Fitting a nanobody to a HicB-like antitoxin

How can a few antibody loops hold a surface that mixes acidic side chains, nonpolar patches and exposed backbone? Each carboxylate or peptide group that is buried gives up water and needs something in return. The surface here belongs to a HicB-like antitoxin domain-containing protein from Rhodospirillales. Every structure and every judgment about binding below is a computational prediction, and none is a measurement.

Target sequence: MNYTYAVVIETDDLGGFSAFFPDLPGCVGAGDSVEACFQDALDALALHLAGMIEDGDSLPAPTPLSDVEVDPDIQVAAILLASVPVTGRTMRVNITMDATLVAAIDGVTSNRSAWLADAALRALRSNR

Starting nanobody sequence: QVQLVESGGGLVQPGGSLRLSCAASGFTIDRYFMYWVRQAPGKGPEWLSHMLPFGRSKKYTDSVKGRFTISRDNAKNTLYLQMNSLKPDDTAVYYCVASEGSLRGGAYWGQGTQVTVSS

Co-folded model of the target and the binder:
């Protein structure tokens, strides 16, 4: 499942860059270029969100990019959208389905559970 | 062996000041993201401030900005939190944390030091 948050990349006084997520205090990155800093921030974001999910915490609603406010004393290099996949813990669920539908699913996959999970993700990302 | 040991907490009157110290061993603090986090009675942990590796950048939560200052002494491998204009709402256990980019995974936490602001 992909999660997207705004990241602010600022210049630092050592000729490098730092990143923070306005919606995720404690999730940060650094690097010697905007690109390296952004990649470091993506790695931190994935770890941070996974930790929040594992701890059972709700994820904050993302602040729209246009609504991000930055302290006036910060020298901003970029404000970007960071999107990362986060795998949640799997859990066993019991469901009831039409036997003909189950057979059709088994006809196109050797892993029923993986197919259903992917289909659910696609359905959740559509406008419904 | 990685350890973080906080000290400098105590009882202080409203308006007073305290300086917290966090002595690190088993690693060099200048290569880590360093944090101060507090937990008040009955509340979850609250991020207060962080400092990027090599002291590059500092950030503060709004409730402490202008009153608290994060700093470090690389020669002593020690992180500091200077707390001024203390309020009763600042009463909490204060933790020093080191991470590679997230408070929520792979972070090392100290044992905490109690700060009580009371008249």
């Amino acid at each position: 499942m992909n999660y997207t948050y705004a990241v602010v990349i600022e210049t630092d006084d050592l000729g490098g860059f730092s990143a923070f997520f306005p919606d995720l205090p404690g999730c940060v990155g650094a690097g010697d270029s905007v690109e390296a800093c952004f990649q470091d921030a993506l790695d931190a974001l994935a770890l941070h969100l996974a930790g929040m999910i594992e701890d059972g915490d709700s994820l904050p609603a993302p602040t729209p990019l246009s609504d991000v406010e930055v302290d006036p004393d910060i020298q901003v290099a970029a404000i970007l959208l960071a999107s990362v996949p986060v795998t949640g813990r799997t859990m066993r669920v019991n469901i009831t389905m039409d036997a003909t539908l189950v057979a059709a699913i088994d006809g196109v996959t050797s892993n029923r559970s993986a197919w259903l999970a992917d289909a659910a993700l696609r359905a959740l990302r559509s406008n419904r | 062996q990685v350890q973080l040991v906080e000290s400098g907490g105590g009882l202080v009157q409203p308006g007073g000041s305290l300086r917290l110290s966090c002595a690190a061993s088993g690693f060099t603090i200048d290569r880590y993201f360093m944090y101060w986090v507090r937990q008040a009675p009955g509340k979850g942990p609250e991020w207060l401030s962080h400092m990027l590796p090599f002291g590059r950048s500092k950030k503060y939560t709004d409730s402490v900005k202008g009153r608290f200052t994060i700093s470090r002494d690389n020669a002593k491998n020690t992180l500091y939190l200077q707390m001024n204009s203390l309020k009763p709402d600042d009463t909490a256990v204060y933790y020093c944390v080191a991470s590679e980019g997230s408070l929520r995974g792979g972070a090392y936490w100290g044992q905490g030091t109690q700060v009580t602001v009371s008249s």

Residues are numbered sequentially along each chain, without an antibody numbering scheme. At the start, the binder's CDR2 faces the target strands bearing Glu10, Asp12 and Ser18, while CDR3 runs past target Gly26 and Val28 to the helix bearing His48 and Asp55. Every substitution is in the binder, and each mutant is compared with the incumbent, the best design so far.

Problem. What happens when Arg56 in CDR2 is changed to Thr?

Solution. The mutant is predicted to bind better and becomes the incumbent. Arginine packs against target Asp12 and Leu14 and forms salt bridges with Asp12 and Asp32, whereas threonine only grazes Asp13. The contacts do not explain the gain, though exposed salt bridges may repay little of the cost of immobilizing a long side chain.

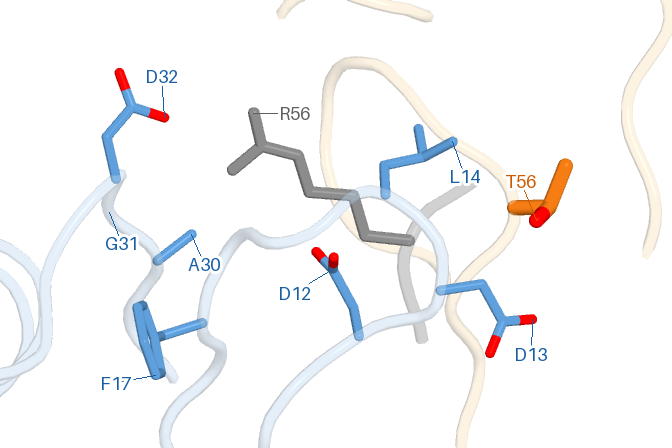
Arg56 to Thr near target Asp12, Asp13 and Asp32, with the old side chain gray, the new one orange and target residues blue. In every panel, a dashed line is a polar contact in that particular model; the text counts only contacts that most of the models share.

Problem. What follows from Tyr35 to His in CDR1 together with Arg104 to Gln in CDR3?

Solution. A large predicted loss. His35 still touches target Gly26 but lacks tyrosine's hydrogen bond to its backbone. Gln104 keeps the packing on target His48, Gly51 and Met52 but, being neutral, loses the salt bridges to Asp55 and Asp57. Binder Trp47 and His50 also leave target Phe20. Either substitution could be responsible.

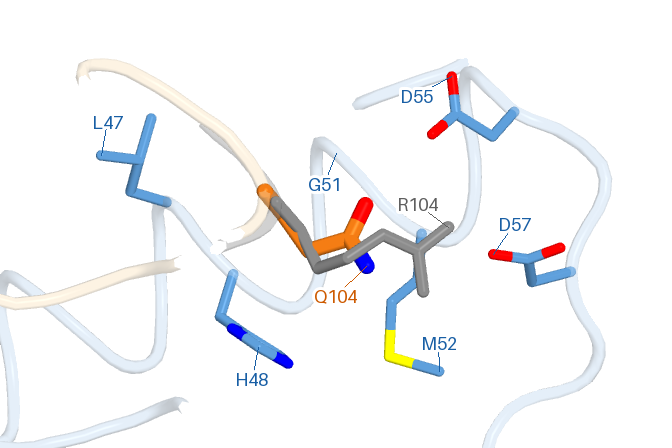
Arg104 to Gln near target His48, Asp55 and Asp57.

Problem. How does CDR2 respond to Leu52 to Ser with Phe54 to Gly?

Solution. The calculation favors the pair, and both are carried forward. Leucine packs on target Ser18, and phenylalanine only brushes Leu14. In their place, the Ser52 side chain and Gly54 backbone hydrogen-bond to target Asp12, joined by the backbones of binder Gly55 and Thr56. The loop seems to cradle the carboxylate, apparently outweighing lost contacts with target Phe20 and Asp71.

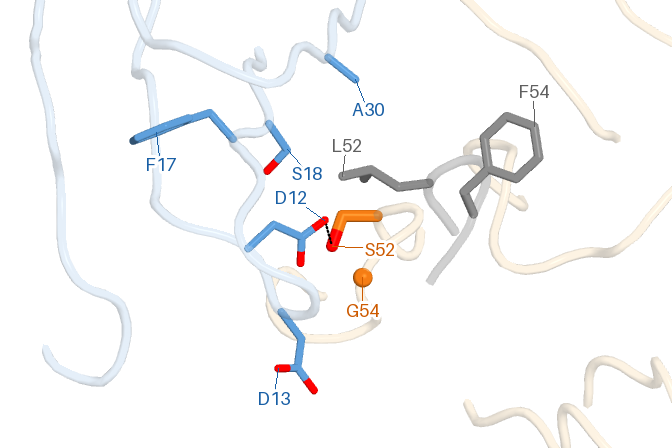
Leu52 to Ser and Phe54 to Gly near target Asp12 and Ser18.

Problem. What about Gly54 to Arg with Thr56 to His, in the same loop?

Solution. Predicted binding is about the same, so the incumbent stays. Arg54 forms salt bridges with target Asp12 and Asp32, but the backbone bonds from binder positions 54 to 56 disappear, and His56 merely packs on Asp12. Charge pairing may roughly compensate for the lost hydrogen bonds.

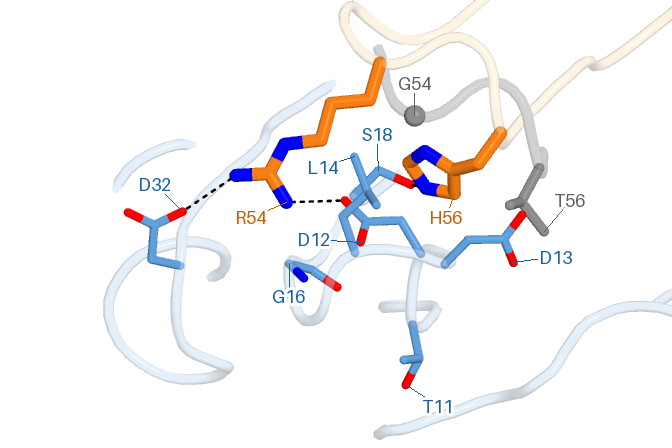
Thr56 to His and Gly54 to Arg near target Asp12, Asp13 and Asp32.

Problem. What does Ser102 to Ile do in CDR3?

Solution. This mutant is predicted to bind far worse. Serine sits against target Leu47 and His48 and hydrogen-bonds to the histidine. With isoleucine, no reliable bound arrangement emerges, so we can only infer that the missing hydroxyl, the added bulk or both are at fault.

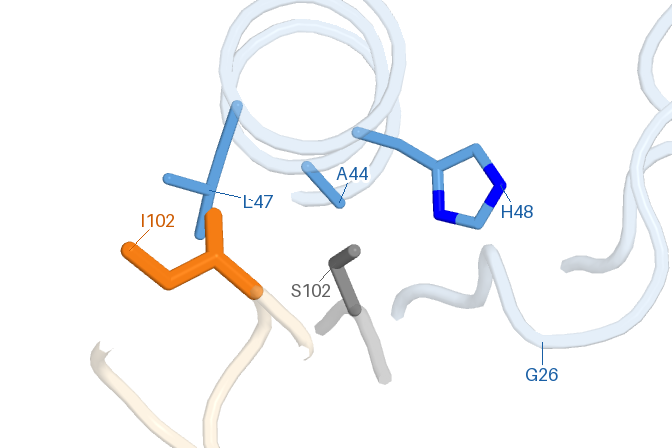
Ser102 to Ile, overlaid on the incumbent's pose, near target Leu47 and His48.

Problem. Suppose Gly54 and Arg104 both change to Leu?

Solution. The calculation strongly disfavors this and cannot place the binder with confidence. In the incumbent, Gly54 bonds to target Asp12 through its backbone, and Arg104 pairs with Asp55 and Asp57. Leucine cannot replace that charge, which makes position 104 a suspect, although the substitutions are not separated.

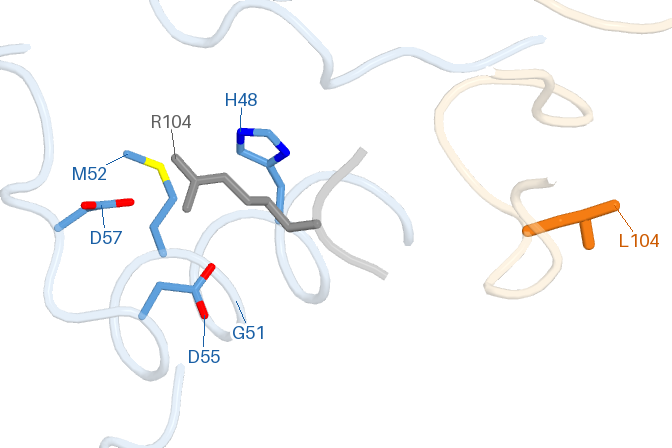
Arg104 to Leu, overlaid on the incumbent's pose, near target Met52, Asp55 and Asp57.

Problem. How does Glu100 to Tyr in CDR3 fare?

Solution. The predicted loss is large. Glutamate has only glancing contact with target Val28 and Asp40, and tyrosine with Asp40 alone. Yet over in CDR2, binder Ser52, Gly54 and Gly55 lose their bonds to target Asp12. The local contacts offer no explanation, but the ring may alter how the whole binder sits.

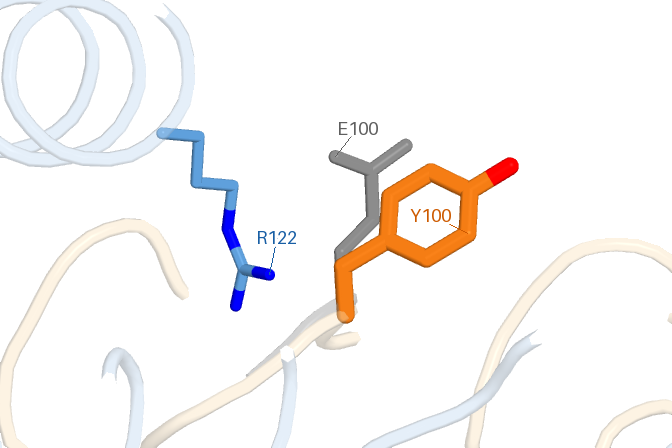
Glu100 to Tyr, with the earlier binder overlaid on the new pose and target Arg122 drawn.

Problem. What is the effect of Gly54 to Trp alone?

Solution. The calculation sees essentially no change, and glycine stays. Tryptophan packs on target Asp12, Leu14, Gly16, Phe17 and Ala30, while the backbone bonds from binder positions 54 to 56 to Asp12 are lost. Broad packing seems a fair exchange, so this position can accommodate a large side chain.

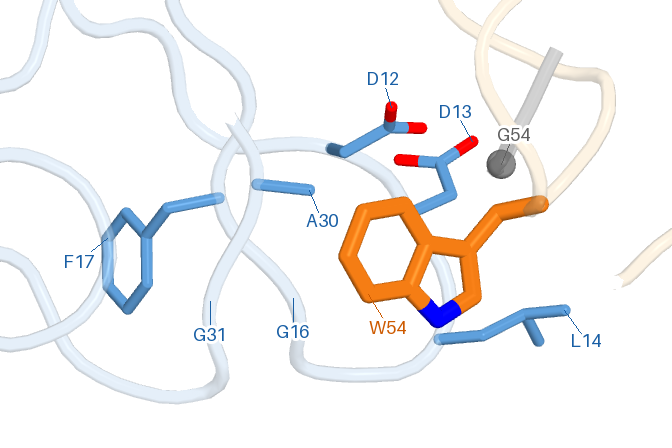
Gly54 to Trp near target Asp12, Leu14, Phe17 and Ala30.

Problem. What comes of Gly55 to Lys in CDR2 with Arg104 to Trp?

Solution. Binding is predicted to be much worse. Lys55 trades a backbone bond to target Asp12 for a salt bridge, and binder Ser52 and Gly54 release that aspartate. Trp104 preserves the packing on the target helix but has no charge for Asp55 and Asp57. Both regions lose polar contacts, so the blame cannot be divided.

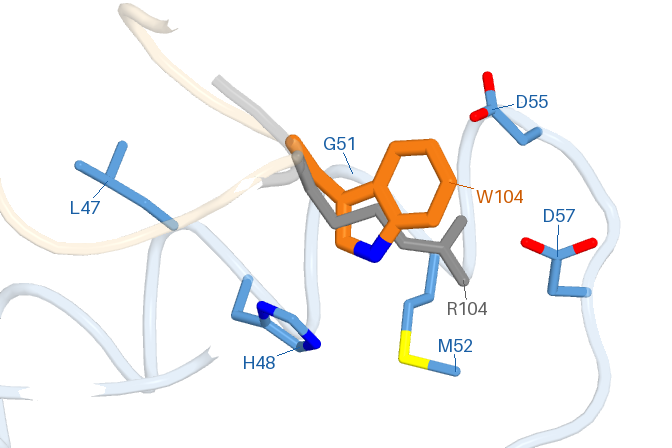
Arg104 to Trp near target His48, Met52, Asp55 and Asp57.

Problem. And His50 to Val with Ser52 to Gln, both in CDR2?

Solution. The pair is disfavored by the calculation. Histidine packs on target Val28, whereas valine scarcely reaches Phe20. The longer Gln52 leaves target Asp12 to bond with Ser18 and the Phe17 backbone. Binder Ser57 picks up Asp12, but Gly54 and Gly55 let go, and the new bonds apparently fall short of the old.

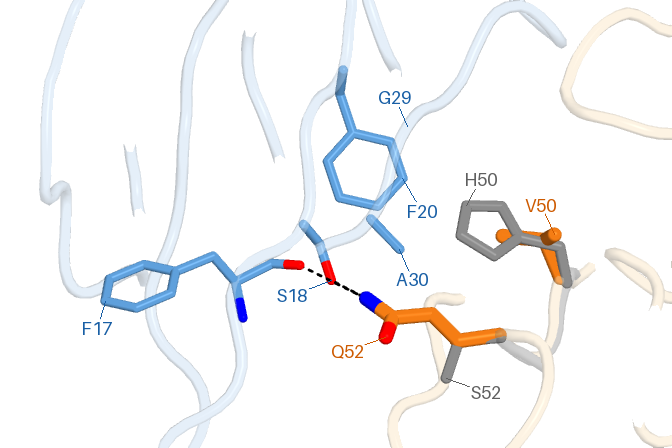
Ser52 to Gln and His50 to Val, with the earlier binder overlaid on the new pose, near target Phe17, Ser18 and Phe20.

Problem. How does CDR3 take Glu100 to Arg with Gly105 to Arg?

Solution. This is a predicted gain, and the mutant becomes the incumbent. Where glycine only skims target Leu47, Arg105 packs on Leu47 and Gly51, hydrogen-bonds to the Gly51 backbone and forms salt bridges with Glu54 and Asp55. Arg100, like the glutamate, hardly touches the target. The contacts point to Arg105, but reversing the charge at position 100 may also help against this acidic protein.

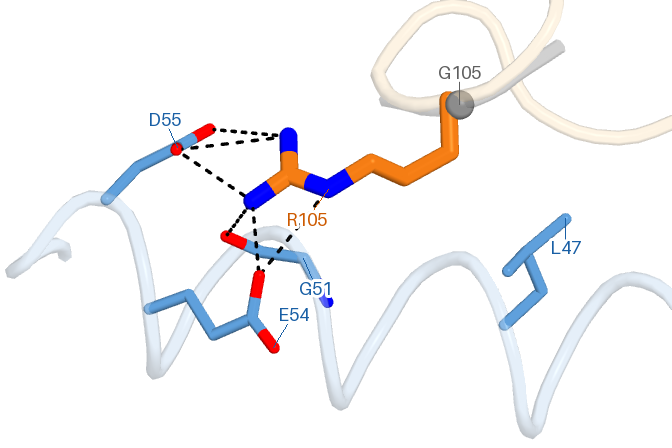
Gly105 to Arg near target Leu47, Gly51, Glu54 and Asp55.

Problem. What results from Ser52 to Gly with Arg105 to Ser?

Solution. The mutant is predicted to bind worse. Gly52 has no lasting contact, and the backbones of binder positions 54 to 56 also lose target Asp12. Ser105 just brushes target Leu47 and gives up the salt bridges to Glu54 and Asp55. Either change could account for the loss.

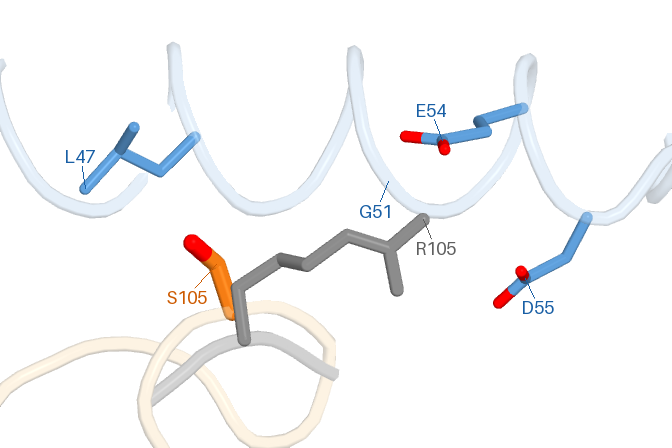
Arg105 to Ser near target Leu47, Glu54 and Asp55.

Problem. Where does Ser52 to Ala with Gly54 to Tyr lead?

Solution. To a large predicted loss. Tyr54 packs on target Gly16, Phe17 and Ala30 and makes a backbone bond to Ser18, but binder positions 52, 54 and 56 no longer hydrogen-bond to Asp12. Since tryptophan is tolerated at position 54, the missing serine hydroxyl is a reasonable, though unproven, suspect.

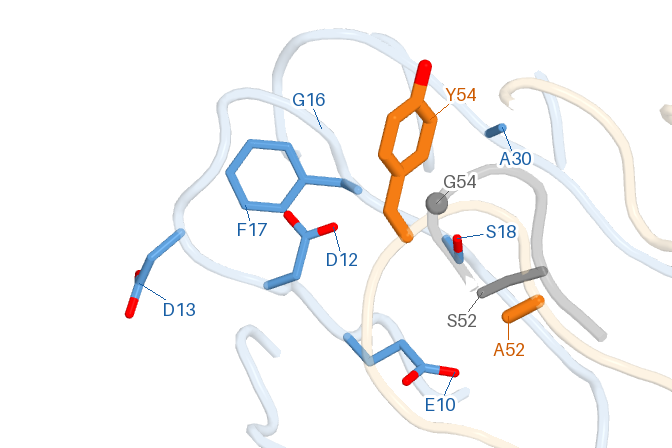
Gly54 to Tyr and Ser52 to Ala near target Asp12, Phe17 and Ser18.

Problem. What does Arg104 to His do on its own?

Solution. It is heavily disfavored by the calculation, which finds no dependable docking arrangement. Arginine lies across target His48 and Met52 and reaches Asp55 and Asp57. Histidine is shorter and mostly neutral. This result isolates position 104, and a need for reach and positive charge also fits the glutamine, leucine and tryptophan mutants.

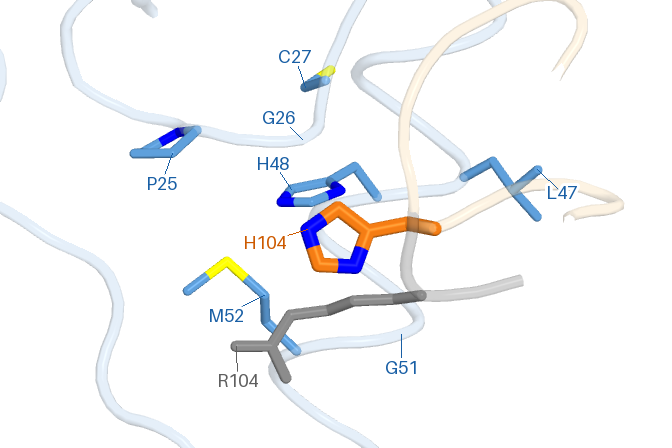
Arg104 to His, overlaid on the incumbent's pose, near target His48, Gly51 and Met52.

Problem. How does Arg100 to Tyr compare?

Solution. Predicted binding is far worse. Arginine's faint contacts with target Val28 and Asp40 vanish, and binder Thr56 loses a hydrogen bond to Asp12. These changes hardly explain so large an effect. Tyrosine fares badly whether it replaces an acid or a base, which suggests a problem with the ring itself.

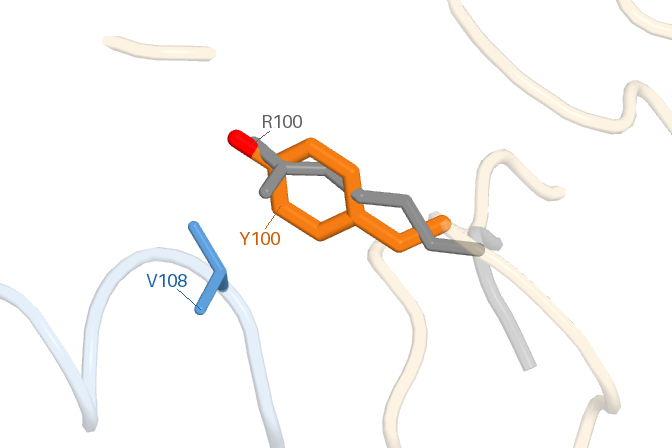
Arg100 to Tyr, with the earlier binder overlaid on the new pose and target Val108 drawn.

Problem. What if Ser52 to Phe accompanies Arg105 to Gln?

Solution. A large predicted loss follows, and the binder shifts on the target. Phe52 packs on target Glu10, Ser18 and Phe20, while binder positions 52, 54 and 55 lose their bonds to Asp12. Gln105 only grazes target Ala44 and Leu47, without arginine's salt bridges. Added packing apparently cannot offset the combined polar losses.

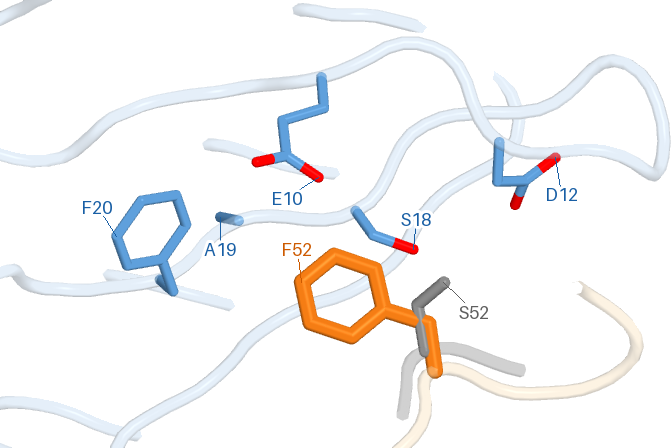
Ser52 to Phe near target Glu10, Asp12, Ser18 and Phe20.

Problem. What about Phe33 to Tyr in CDR1 with Ser102 to Thr?

Solution. The calculation strongly disfavors the pair. Tyr33 keeps phenylalanine's packing on target Val28 and Gly29, leaves Ser18, and bonds to the Gly29 and Ala30 backbone. Thr102 retains the bond to target His48 and adds packing on Leu47, while binder Thr56 loses the target Asp13 backbone. The contacts leave the size of the loss unexplained, though threonine shares isoleucine's branching and might crowd the helix.

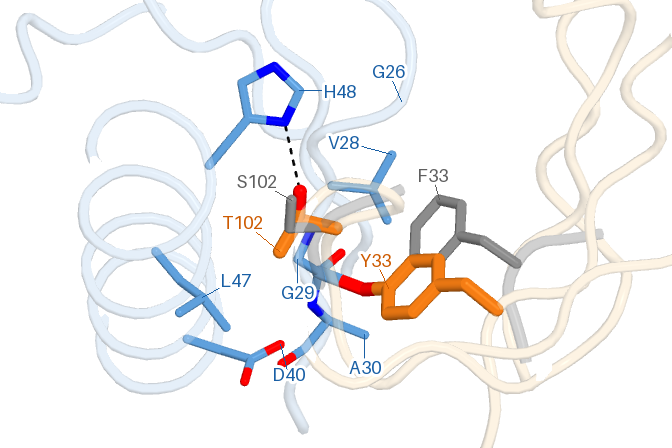
Phe33 to Tyr and Ser102 to Thr near target Gly29, Ala30 and His48.

Problem. What happens with Pro53 to Arg in CDR2?

Solution. This mutant is predicted to bind much worse. Proline only brushes target Asp12, and arginine packs on Ala30 without forming a salt bridge. Binder Ser52 and Gly54 lose Asp12, despite new packing elsewhere on target Val28 and Ile74. Proline's rigid ring may hold the loop in the shape those hydrogen bonds require.

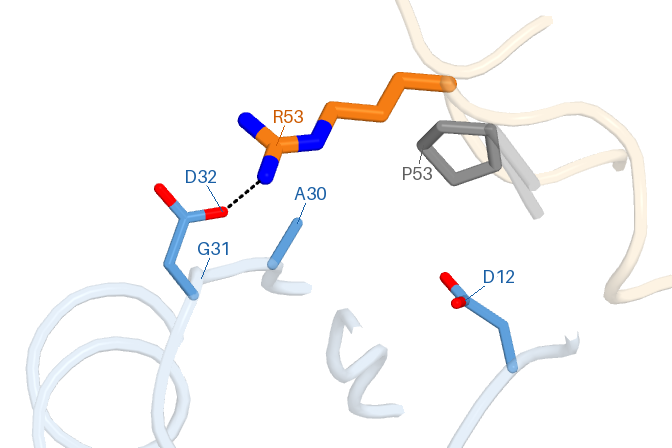
Pro53 to Arg near target Asp12, Ala30 and Asp32.

The best design overall carries Leu52 to Ser, Phe54 to Gly, Arg56 to Thr, Glu100 to Arg and Gly105 to Arg. It is predicted to bind far better than the starting nanobody, and its interface is modelled with confidence.

Final sequence: QVQLVESGGGLVQPGGSLRLSCAASGFTIDRYFMYWVRQAPGKGPEWLSHMSPGGTSKKYTDSVKGRFTISRDNAKNTLYLQMNSLKPDDTAVYYCVASRGSLRRGAYWGQGTQVTVSS

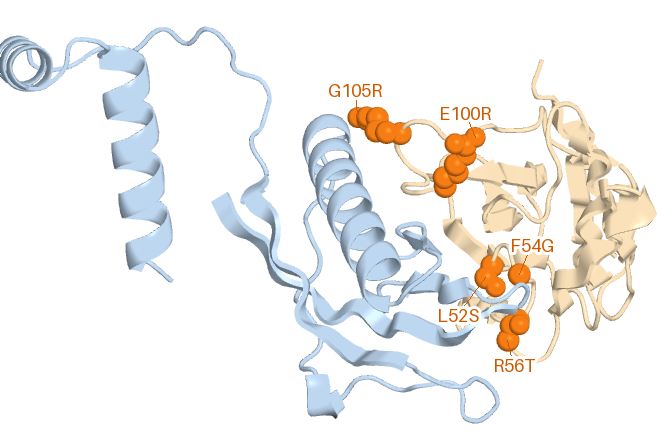
The final complex, with the target pale blue, the binder pale orange and the side chains that differ from the start shown as orange spheres.

What, then, does this target want? At target Asp12, the predictions favor a compact CDR2 rich in hydrogen-bond donors: Ser52, Thr56 and the backbone of positions 54 to 56, probably shaped by Pro53. Position 54 is permissive, accepting tryptophan as well as glycine. Nearby, binder Ser57 and Lys59 engage target Glu10.

In the middle, the favored design packs binder Phe33 and Tyr35 over target Gly26, Val28 and Gly29, while the backbones of binder Gly101 and Leu103 bond to target Val28 and Gly26. At the helix, the predictions favor a small serine at binder position 102 for target His48, and long, positive arginines at 104 and 105 for target Glu54, Asp55 and Asp57. The evidence is firmest for Ser102 and Arg104, each of which is tested alone.

The predictions argue against removing the charge at position 104, placing isoleucine at 102 or tyrosine at 100, and exchanging Pro53 for arginine. Every mutant that gives up Ser52 or Arg105 is also disfavored, although always with a second substitution present.